Student: The target is an Asp23/Gls24 family envelope stress response protein from Agrococcus: MTEGQQRVECGGRTSISARSLHAIATRLASEAARTRDSDVSLNLSDDNGLLRAAVRLPLAVAPLGQPVMERAHGIRTAITEGMQRFADRAVSAVDVRFEGVNLPQERRVR

The starting binder is an antibody Fv, with each chain numbered sequentially: VH: EVQLVQSGPELKKPGASVKVSCKASGYRFTDFAINWVRQAPGQGLEWMGWIDTITGEPTYADDFKGRFVFSLDTSVSTAYLQISSLKAEDTAVYYCERPPLLANWGQGTLVTVSS VL: DIQVTQSPSSLSASVGDRVTITCITSTDVDNRVNWYQQKPGKVPKLLISGASIRYPGVPSRFSGSGSGTDFTLTISSLQPEDVATYYCLQKYSDPSTFGQGTKVEIK

Predicted structure:
Amino acid sequence: MTEGQQRVECGGRTSISARSLHAIATRLASEAARTRDSDVSLNLSDDNGLLRAAVRLPLAVAPLGQPVMERAHGIRTAITEGMQRFADRAVSAVDVRFEGVNLPQERRVR
Amino acid sequence: EVQLVQSGPELKKPGASVKVSCKASGYRFTDFAINWVRQAPGQGLEWMGWIDTITGEPTYADDFKGRFVFSLDTSVSTAYLQISSLKAEDTAVYYCERPPLLANWGQGTLVTVSS
Amino acid sequence: DIQVTQSPSSLSASVGDRVTITCITSTDVDNRVNWYQQKPGKVPKLLISGASIRYPGVPSRFSGSGSGTDFTLTISSLQPEDVATYYCLQKYSDPSTFGQGTKVEIK
């Protein structure tokens, strides 16, 4: 739509695909959370030319009695710094959520 | 700018103890763990383990369970590696590193253990 | 623990040569392998993350490939400044494990 978005997305950056951006962000989240890439559910979207990330992680990453807010802060920082460093992409927001005990018990209510 | 500044070189006799410090700056210390890596002279890199900077809970690789202790002082954004009952084979450079991706390394601390 | 076997342990090549270093893991580590360069007297530097993602500022002659258990670092045209020891590291499971290193020399 705008020329700025074309220049940011196509003309002024190394050729990093949406798939590669997602892979990098997933790796940053999983490393920060000390979990596997497959445990990370991550969506990237555009926010006026900046990246916005929505990240969901299993509750086992932040079990009961752990300082959940401090864990989330570290994961947000890892993604923000890492996307700038690895992909030259500024991040406007990272939303981190920790989900239930495990998927079989959550699916109990499906 | 992220920096990890380690304490200076140490010369020790067998049986002594040493404490290496790693002072972090340029970021919120509790946002990232601190990893420890060893390199004996002329040898490769060995992963020692890491410490959770939020809880202070350490995790050690099998070869480093025992005489090696990771600790923190979060009030000064500093991680520590203590080695007790030093042996000649503990002679090495010890690195701290901030994840993710093992991208920010301290400058290393040479610990020499000799009679 | 996941064993990581790196080969060769050393090699000598001429400027301009293509250099290939391999890293074999004892179990499937997906793409969770990093490559590091360590020049004499220096701290290690990250070259490749996730088997194939070049760290910013790393020359394009460096490339990584592989998944599962077999990984390769390639230097397409060896330069004098590439004299170093190269390490792979698996980050799939704790404890992480380095390969033993590959010393690359000119000539």

What is the site like?

Tutor: It is mostly helical and rich in charge. The heavy chain meets target Arg34, a stretch from Pro67 to Glu81, and a hydrophobic patch at Leu28 and Phe86. The light chain also reaches Phe86, along with target Arg27, Glu31 and Asp37. Every structure here is computed, and every statement about binding rests on a prediction rather than a measurement.

Student: Heavy Asp31 in CDR-H1 hydrogen-bonds to target His73 and Thr77 and sits against Gly74. What does D31K do?

Tutor: Predicted affinity falls sharply from the start. The mutant cannot be placed reliably, so its contacts are unknown. A long, positive lysine probably cannot replace a short hydrogen-bond acceptor here.

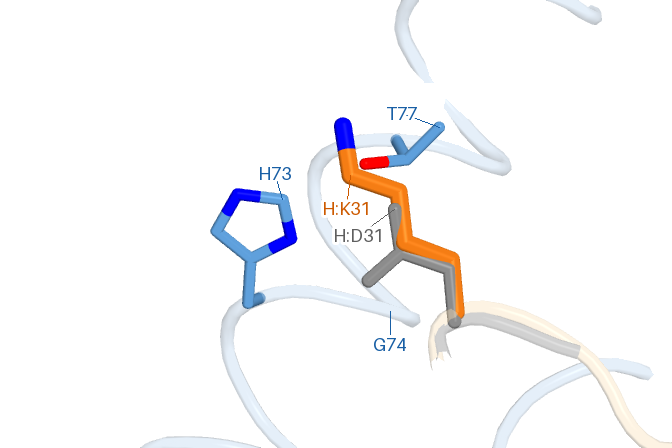
Heavy D31K is laid onto the starting pose near target His73, Gly74 and Thr77, with the old side chain gray, the new one orange and target residues blue. Throughout, dashed lines are the polar contacts of just the one model drawn; a bond that most other predictions lack is treated as absent in the text.

Student: In CDR-H2, heavy Asp52 forms a salt bridge with target Arg71, while heavy Ile54 rests on Pro67, Glu70 and Arg71. What about D52A with I54E?

Tutor: That mutant scores far below the start, again without a trustworthy pose. Alanine cannot form the bridge, and glutamate may repel target Glu70, but the two effects cannot be separated.

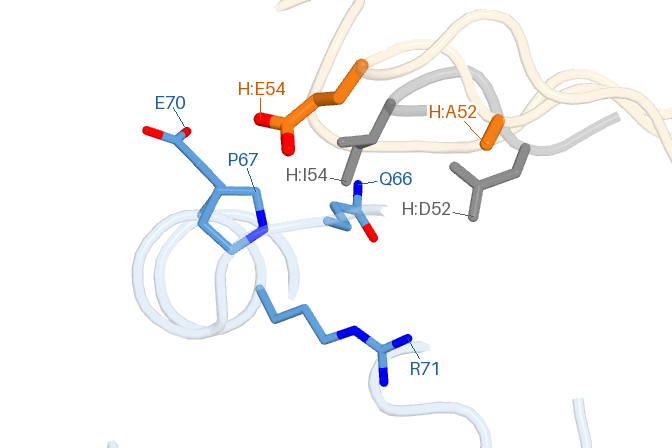
Heavy D52A and I54E are shown with target Gln66, Pro67, Glu70 and Arg71.

Student: Heavy Leu101 in CDR-H3 touches target Leu28 and Phe86, and its backbone hydrogen-bonds to Glu31. Suppose L101W joins heavy D31P, at the His73 and Thr77 contact?

Tutor: The pair is expected to hurt. Proline lies against target His73 and Gly74 without either of aspartate's hydrogen bonds. Tryptophan keeps the hydrophobic contacts, but the backbone bond disappears. Either loss could matter.

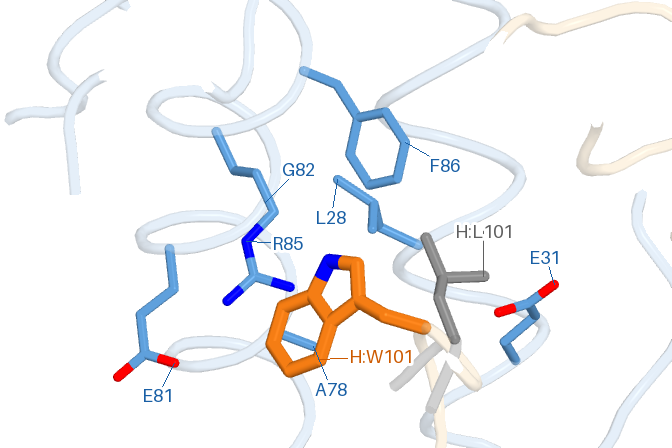
Heavy L101W appears among target residues including Leu28, Glu31 and Phe86.

Student: And heavy L101M alone, at that same Leu28 and Phe86 patch?

Tutor: It is predicted to strengthen binding, and becomes the running best. Methionine keeps leucine's contacts and adds packing against target Arg27 and Glu31, although heavy Asn35 loses a hydrogen bond to Arg34. A flexible, unbranched side chain seems to follow this surface more closely.

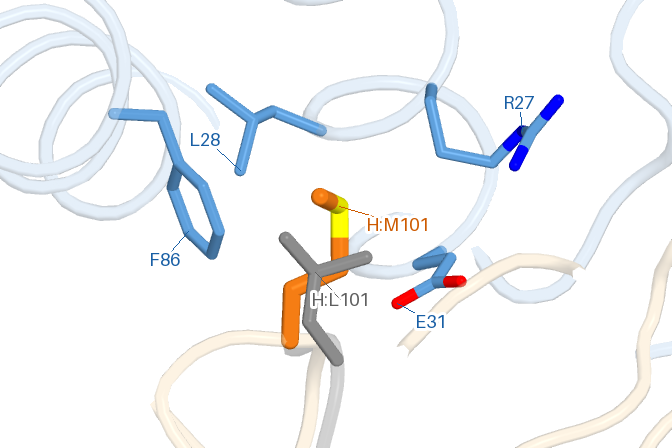
Heavy L101M is shown with target Arg27, Leu28, Glu31 and Phe86.

Student: In CDR-H1, heavy Tyr27 grazes target Glu81 and heavy Ala33 grazes Arg34. How do Y27H and A33E fare together?

Tutor: They score below the running best. Glutamate bridges to target Arg34 and light Ser49 gains a hydrogen bond to Glu31, but the binder shifts and heavy Arg98 loses its salt bridge with Glu81. Histidine makes only light contact. The new bonds may not repay that disruption.

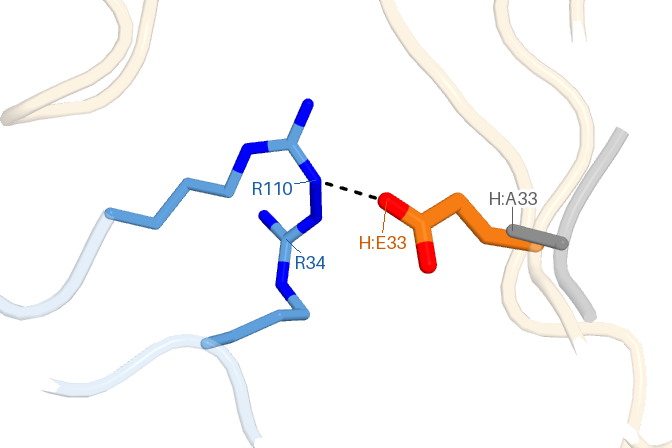
Heavy A33E is drawn beside target Arg34 and Arg110.

Student: What if heavy Asp31, still bonded to target His73 and Thr77, takes the change D31I?

Tutor: Predicted binding weakens greatly. Isoleucine covers the same residues without the hydrogen bonds. The pose moves, gaining bonds to target Glu70 and losing one to Ser30. Along with lysine and proline, this suggests that the position needs aspartate's polar bonds as well as packing.

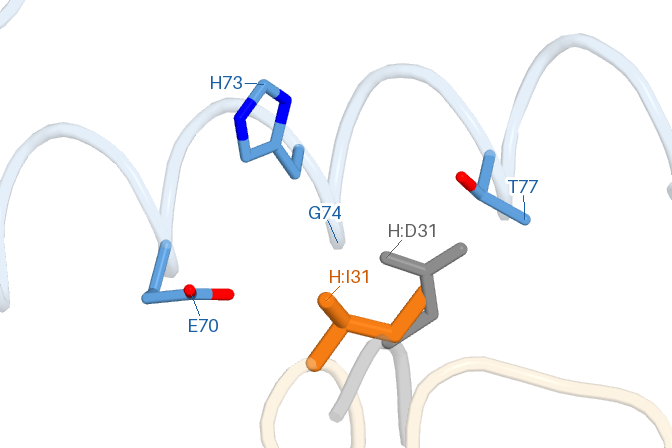
Heavy D31I is shown with target Glu70, His73, Gly74 and Thr77.

Student: Heavy Pro100 in CDR-H3 only brushes target Glu31 and Ala32. What happens with P100I?

Tutor: The mutant is a much poorer predicted binder. Isoleucine makes fuller contact with target Glu31, so the contacts don't explain it. A bulky, branched residue might distort the loop.

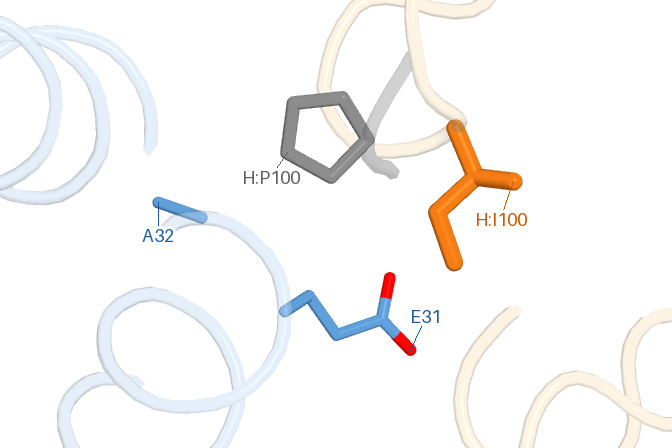
Heavy P100I appears next to target Glu31 and Ala32.

Student: Take heavy I54Y, at the Pro67, Glu70 and Arg71 contact, with N31K in CDR-L1, where light Asn31 hydrogen-bonds to target Arg27.

Tutor: Together they are expected to hurt badly. Tyrosine reaches target Gln66 but leaves Arg71, and lysine gives up the hydrogen bond, perhaps repelled by Arg27. Heavy Asp31 also loses its packing on Thr77. A new salt bridge from heavy Arg28 to Glu70 apparently cannot compensate.

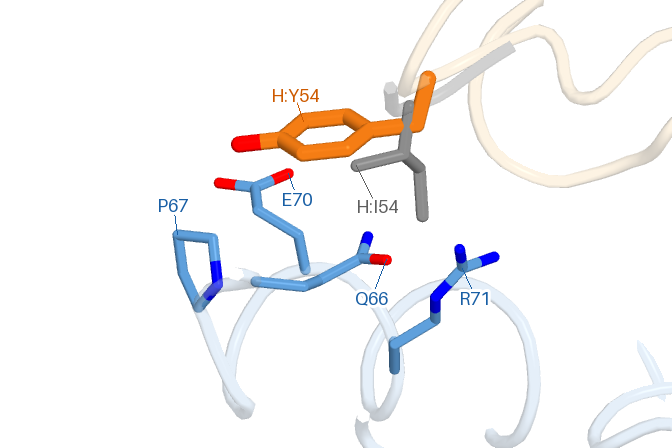
Heavy I54Y is shown with target Gln66, Pro67, Glu70 and Arg71.

Student: Heavy Asp52 pairs with target Arg71, whereas light Asp94 in CDR-L3 has no lasting contact. What about heavy D52G plus light D94F?

Tutor: Predicted affinity falls steeply, and no dependable pose emerges. Both mutants lacking heavy Asp52 behave this way, which points to its salt bridge, though each carries a second change.

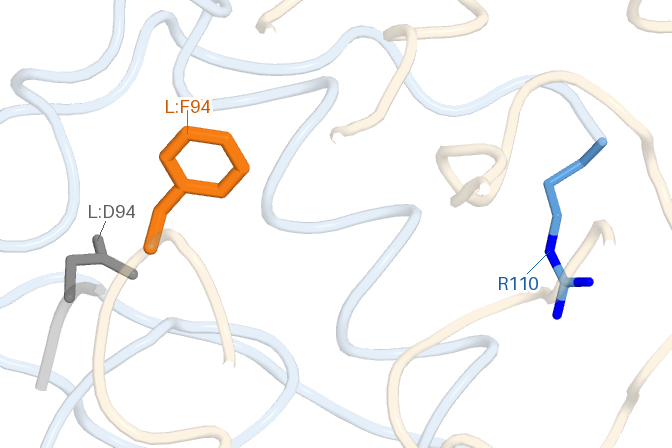
Light D94F is drawn with target Arg110.

Student: How does heavy I54F do alone, replacing the isoleucine on target Pro67, Glu70 and Arg71?

Tutor: It scores well below the running best, by a large margin. Like tyrosine, phenylalanine keeps Pro67 and Glu70 but loses Arg71. A rigid ring probably cannot settle where isoleucine fits.

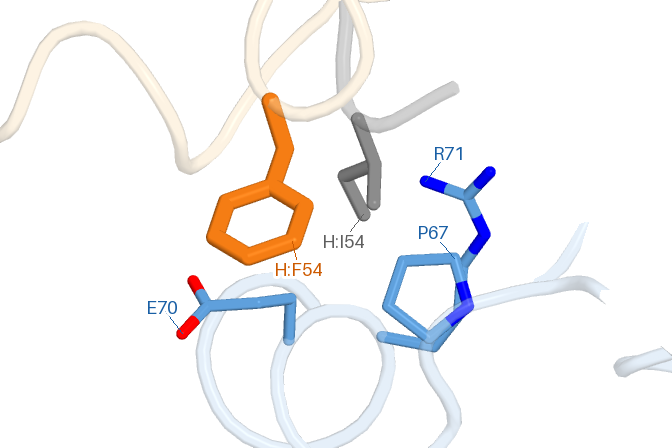
Heavy I54F is shown with target Pro67, Glu70 and Arg71.

Student: Heavy Leu102 in CDR-H3 lies against target Glu81, Arg85 and Phe86. What if L102Y accompanies heavy Y27N, at the faint Glu81 contact?

Tutor: This is predicted to weaken binding severely. Asparagine still skims target Glu81, but the pose shifts and tyrosine abandons all three of leucine's partners, just grazing Glu31. Heavy Arg98 loses its bridge, and heavy Met101 leaves Arg27. Tyrosine may be too large, though the asparagine could contribute.

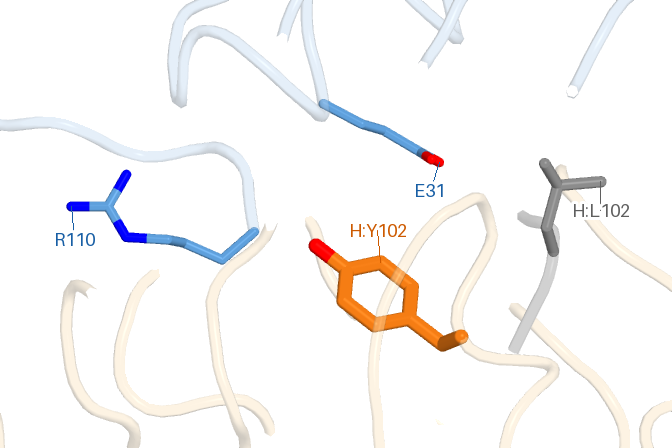
Heavy L102Y is shown near target Glu31 and Arg110, with the old binder laid onto the new pose.

Student: Heavy Thr55 in CDR-H2 touches target Pro67. What does T55V do?

Tutor: It is expected to hurt a great deal. The binder moves, and valine leaves Pro67 for a glancing contact with target Arg56. The two side chains have similar shapes, so threonine's hydroxyl may support the loop, but the contacts don't establish that.

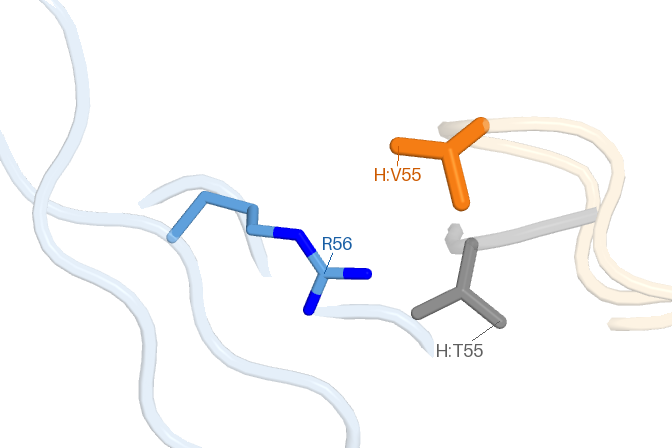
Heavy T55V is shown near target Arg56, with the old binder laid onto the new pose.

Student: Heavy Asn35 in CDR-H1 now just brushes target Arg34, and heavy Met101 covers Arg27, Leu28, Glu31 and Phe86. What about N35V with M101F?

Tutor: That makes a poorer predicted binder. Valine has no steady contact. Phenylalanine keeps all four partners but, as with tryptophan, the backbone bond to target Glu31 goes. The pose shifts and heavy Leu102 leaves Glu81. Rings may crowd this spot, although neither is tested alone.

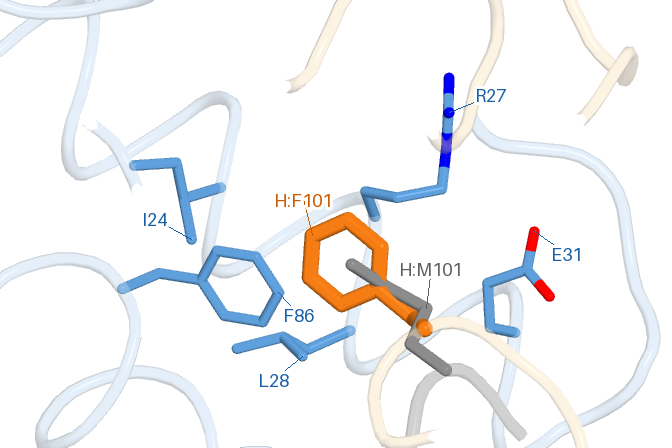
Heavy M101F appears with target Ile24, Arg27, Leu28, Glu31 and Phe86.

Student: Heavy Phe32 in CDR-H1 rests on target Thr77 and Ala78. Suppose F32Y comes with heavy P100A, at the slight Glu31 and Ala32 contact?

Tutor: Predicted affinity falls. Tyrosine gains a hydrogen bond to target Glu81 but loses Ala78, while alanine hardly touches Glu31. Lost packing or a looser loop could be responsible.

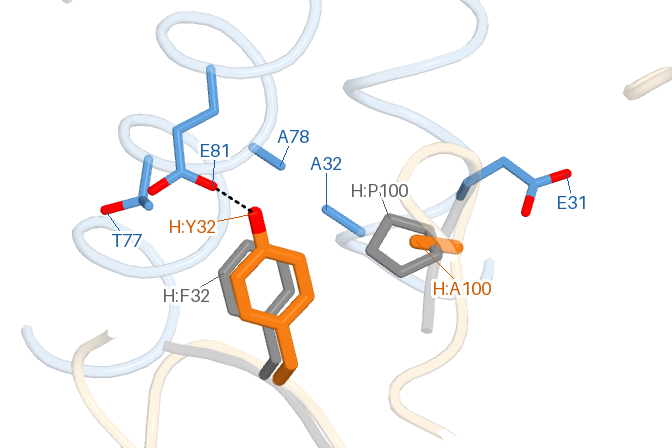
Heavy F32Y and P100A are shown with target Glu31, Ala32, Thr77, Ala78 and Glu81.

Student: And I54Q, where heavy Ile54 meets target Pro67, Glu70 and Arg71?

Tutor: It scores below the running best, though less drastically than the aromatic mutants. Glutamine hydrogen-bonds to target Gln66, Arg71 and the Glu70 backbone, and heavy Arg28 bridges to Glu70, but the Pro67 contact goes. Isoleucine's advantage may be nonpolar packing against Pro67 and Arg71 at once.

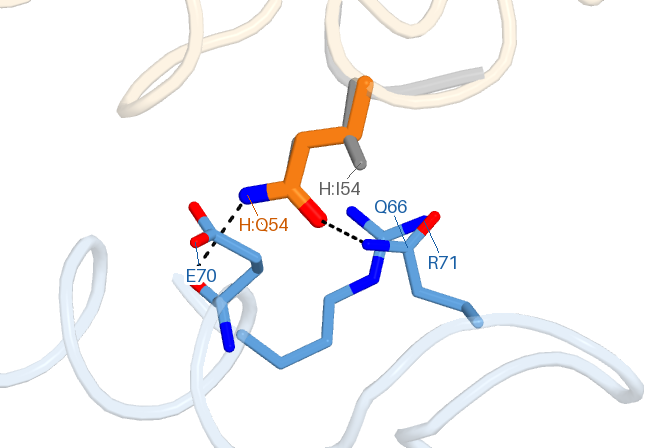
Heavy I54Q is shown with target Gln66, Glu70 and Arg71, with the old binder laid onto the new pose.

Student: Heavy Pro99 in CDR-H3 has only a faint contact with target Arg34. What does P99E do?

Tutor: Predicted affinity rises, so it joins L101M in the running best. Glutamate forms a salt bridge with target Arg34, which presumably outweighs the like charge of nearby Glu31. Unlike the mutant carrying heavy A33E, this one keeps heavy Arg98 paired with Glu81.

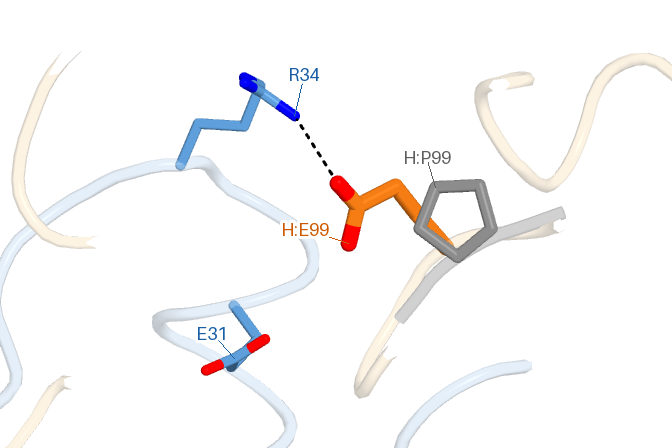
Heavy P99E is drawn with target Glu31 and Arg34.

Student: Heavy Pro100 now sits against target Glu31, and light Tyr55 in CDR-L2 against Phe86. What about heavy P100N with light Y55Q?

Tutor: The pair is expected to help, and both changes are carried forward. Asparagine only skims target Glu81, and glutamine keeps Phe86. The gains lie elsewhere: light Arg32 and Tyr92 contact target Val109, with Tyr92 adding a backbone-to-backbone hydrogen bond. The loops may settle differently against the target's tail, but neither change can be credited alone.

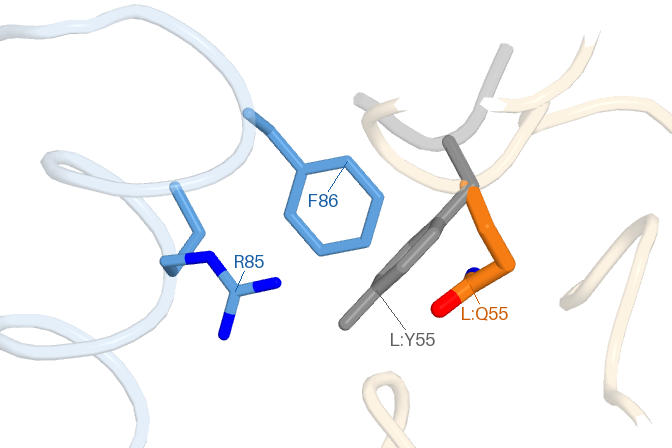
Light Y55Q is shown with target Arg85 and Phe86.

Student: Which design is best overall?

Tutor: The one with heavy P99E, P100N and L101M plus light Y55Q. It scores far above the start and has a confidently predicted interface. In that model, heavy Glu99 pairs with target Arg110 instead of Arg34, and heavy Met101 keeps its packing without the backbone bond. Its sequence is: VH: EVQLVQSGPELKKPGASVKVSCKASGYRFTDFAINWVRQAPGQGLEWMGWIDTITGEPTYADDFKGRFVFSLDTSVSTAYLQISSLKAEDTAVYYCERENMLANWGQGTLVTVSS VL: DIQVTQSPSSLSASVGDRVTITCITSTDVDNRVNWYQQKPGKVPKLLISGASIRQPGVPSRFSGSGSGTDFTLTISSLQPEDVATYYCLQKYSDPSTFGQGTKVEIK

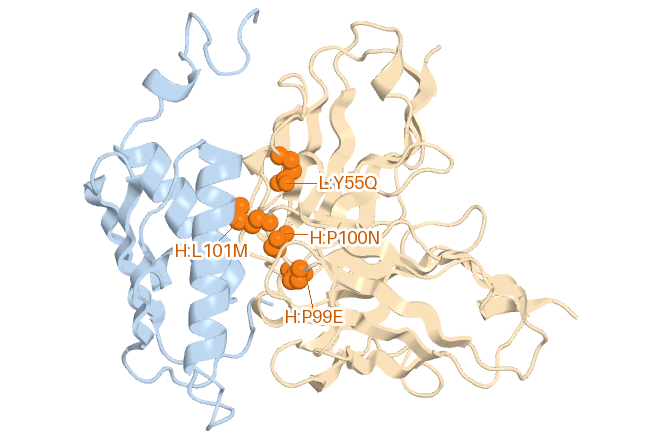
The whole final complex is shown with the target pale blue, the binder pale orange and side chains that differ from the start as orange spheres.

Student: So what does this target want from a binder?

Tutor: The predictions favor aspartate at heavy 31 for target His73 and Thr77, and complementary charges: heavy Asp52 for Arg71, heavy Arg98 for Glu81, and heavy Glu99 for Arg34 or Arg110. The evidence for Asp52 and Arg98 is less direct, since it comes from paired changes.

For packing, they favor isoleucine at heavy 54, with threonine beside it, and flexible methionine at heavy 101 over target Leu28 and Phe86. Heavy Phe32 and Leu102 seem worth keeping, and heavy Asn100 with light Gln55 is favored as a pair, accompanied by light-chain contacts to the target's tail.

They argue against rings at heavy 54, and more tentatively at heavy 101 and 102, and against isoleucine at heavy 100. They also discourage adding a hydrogen bond or salt bridge at the expense of established contacts.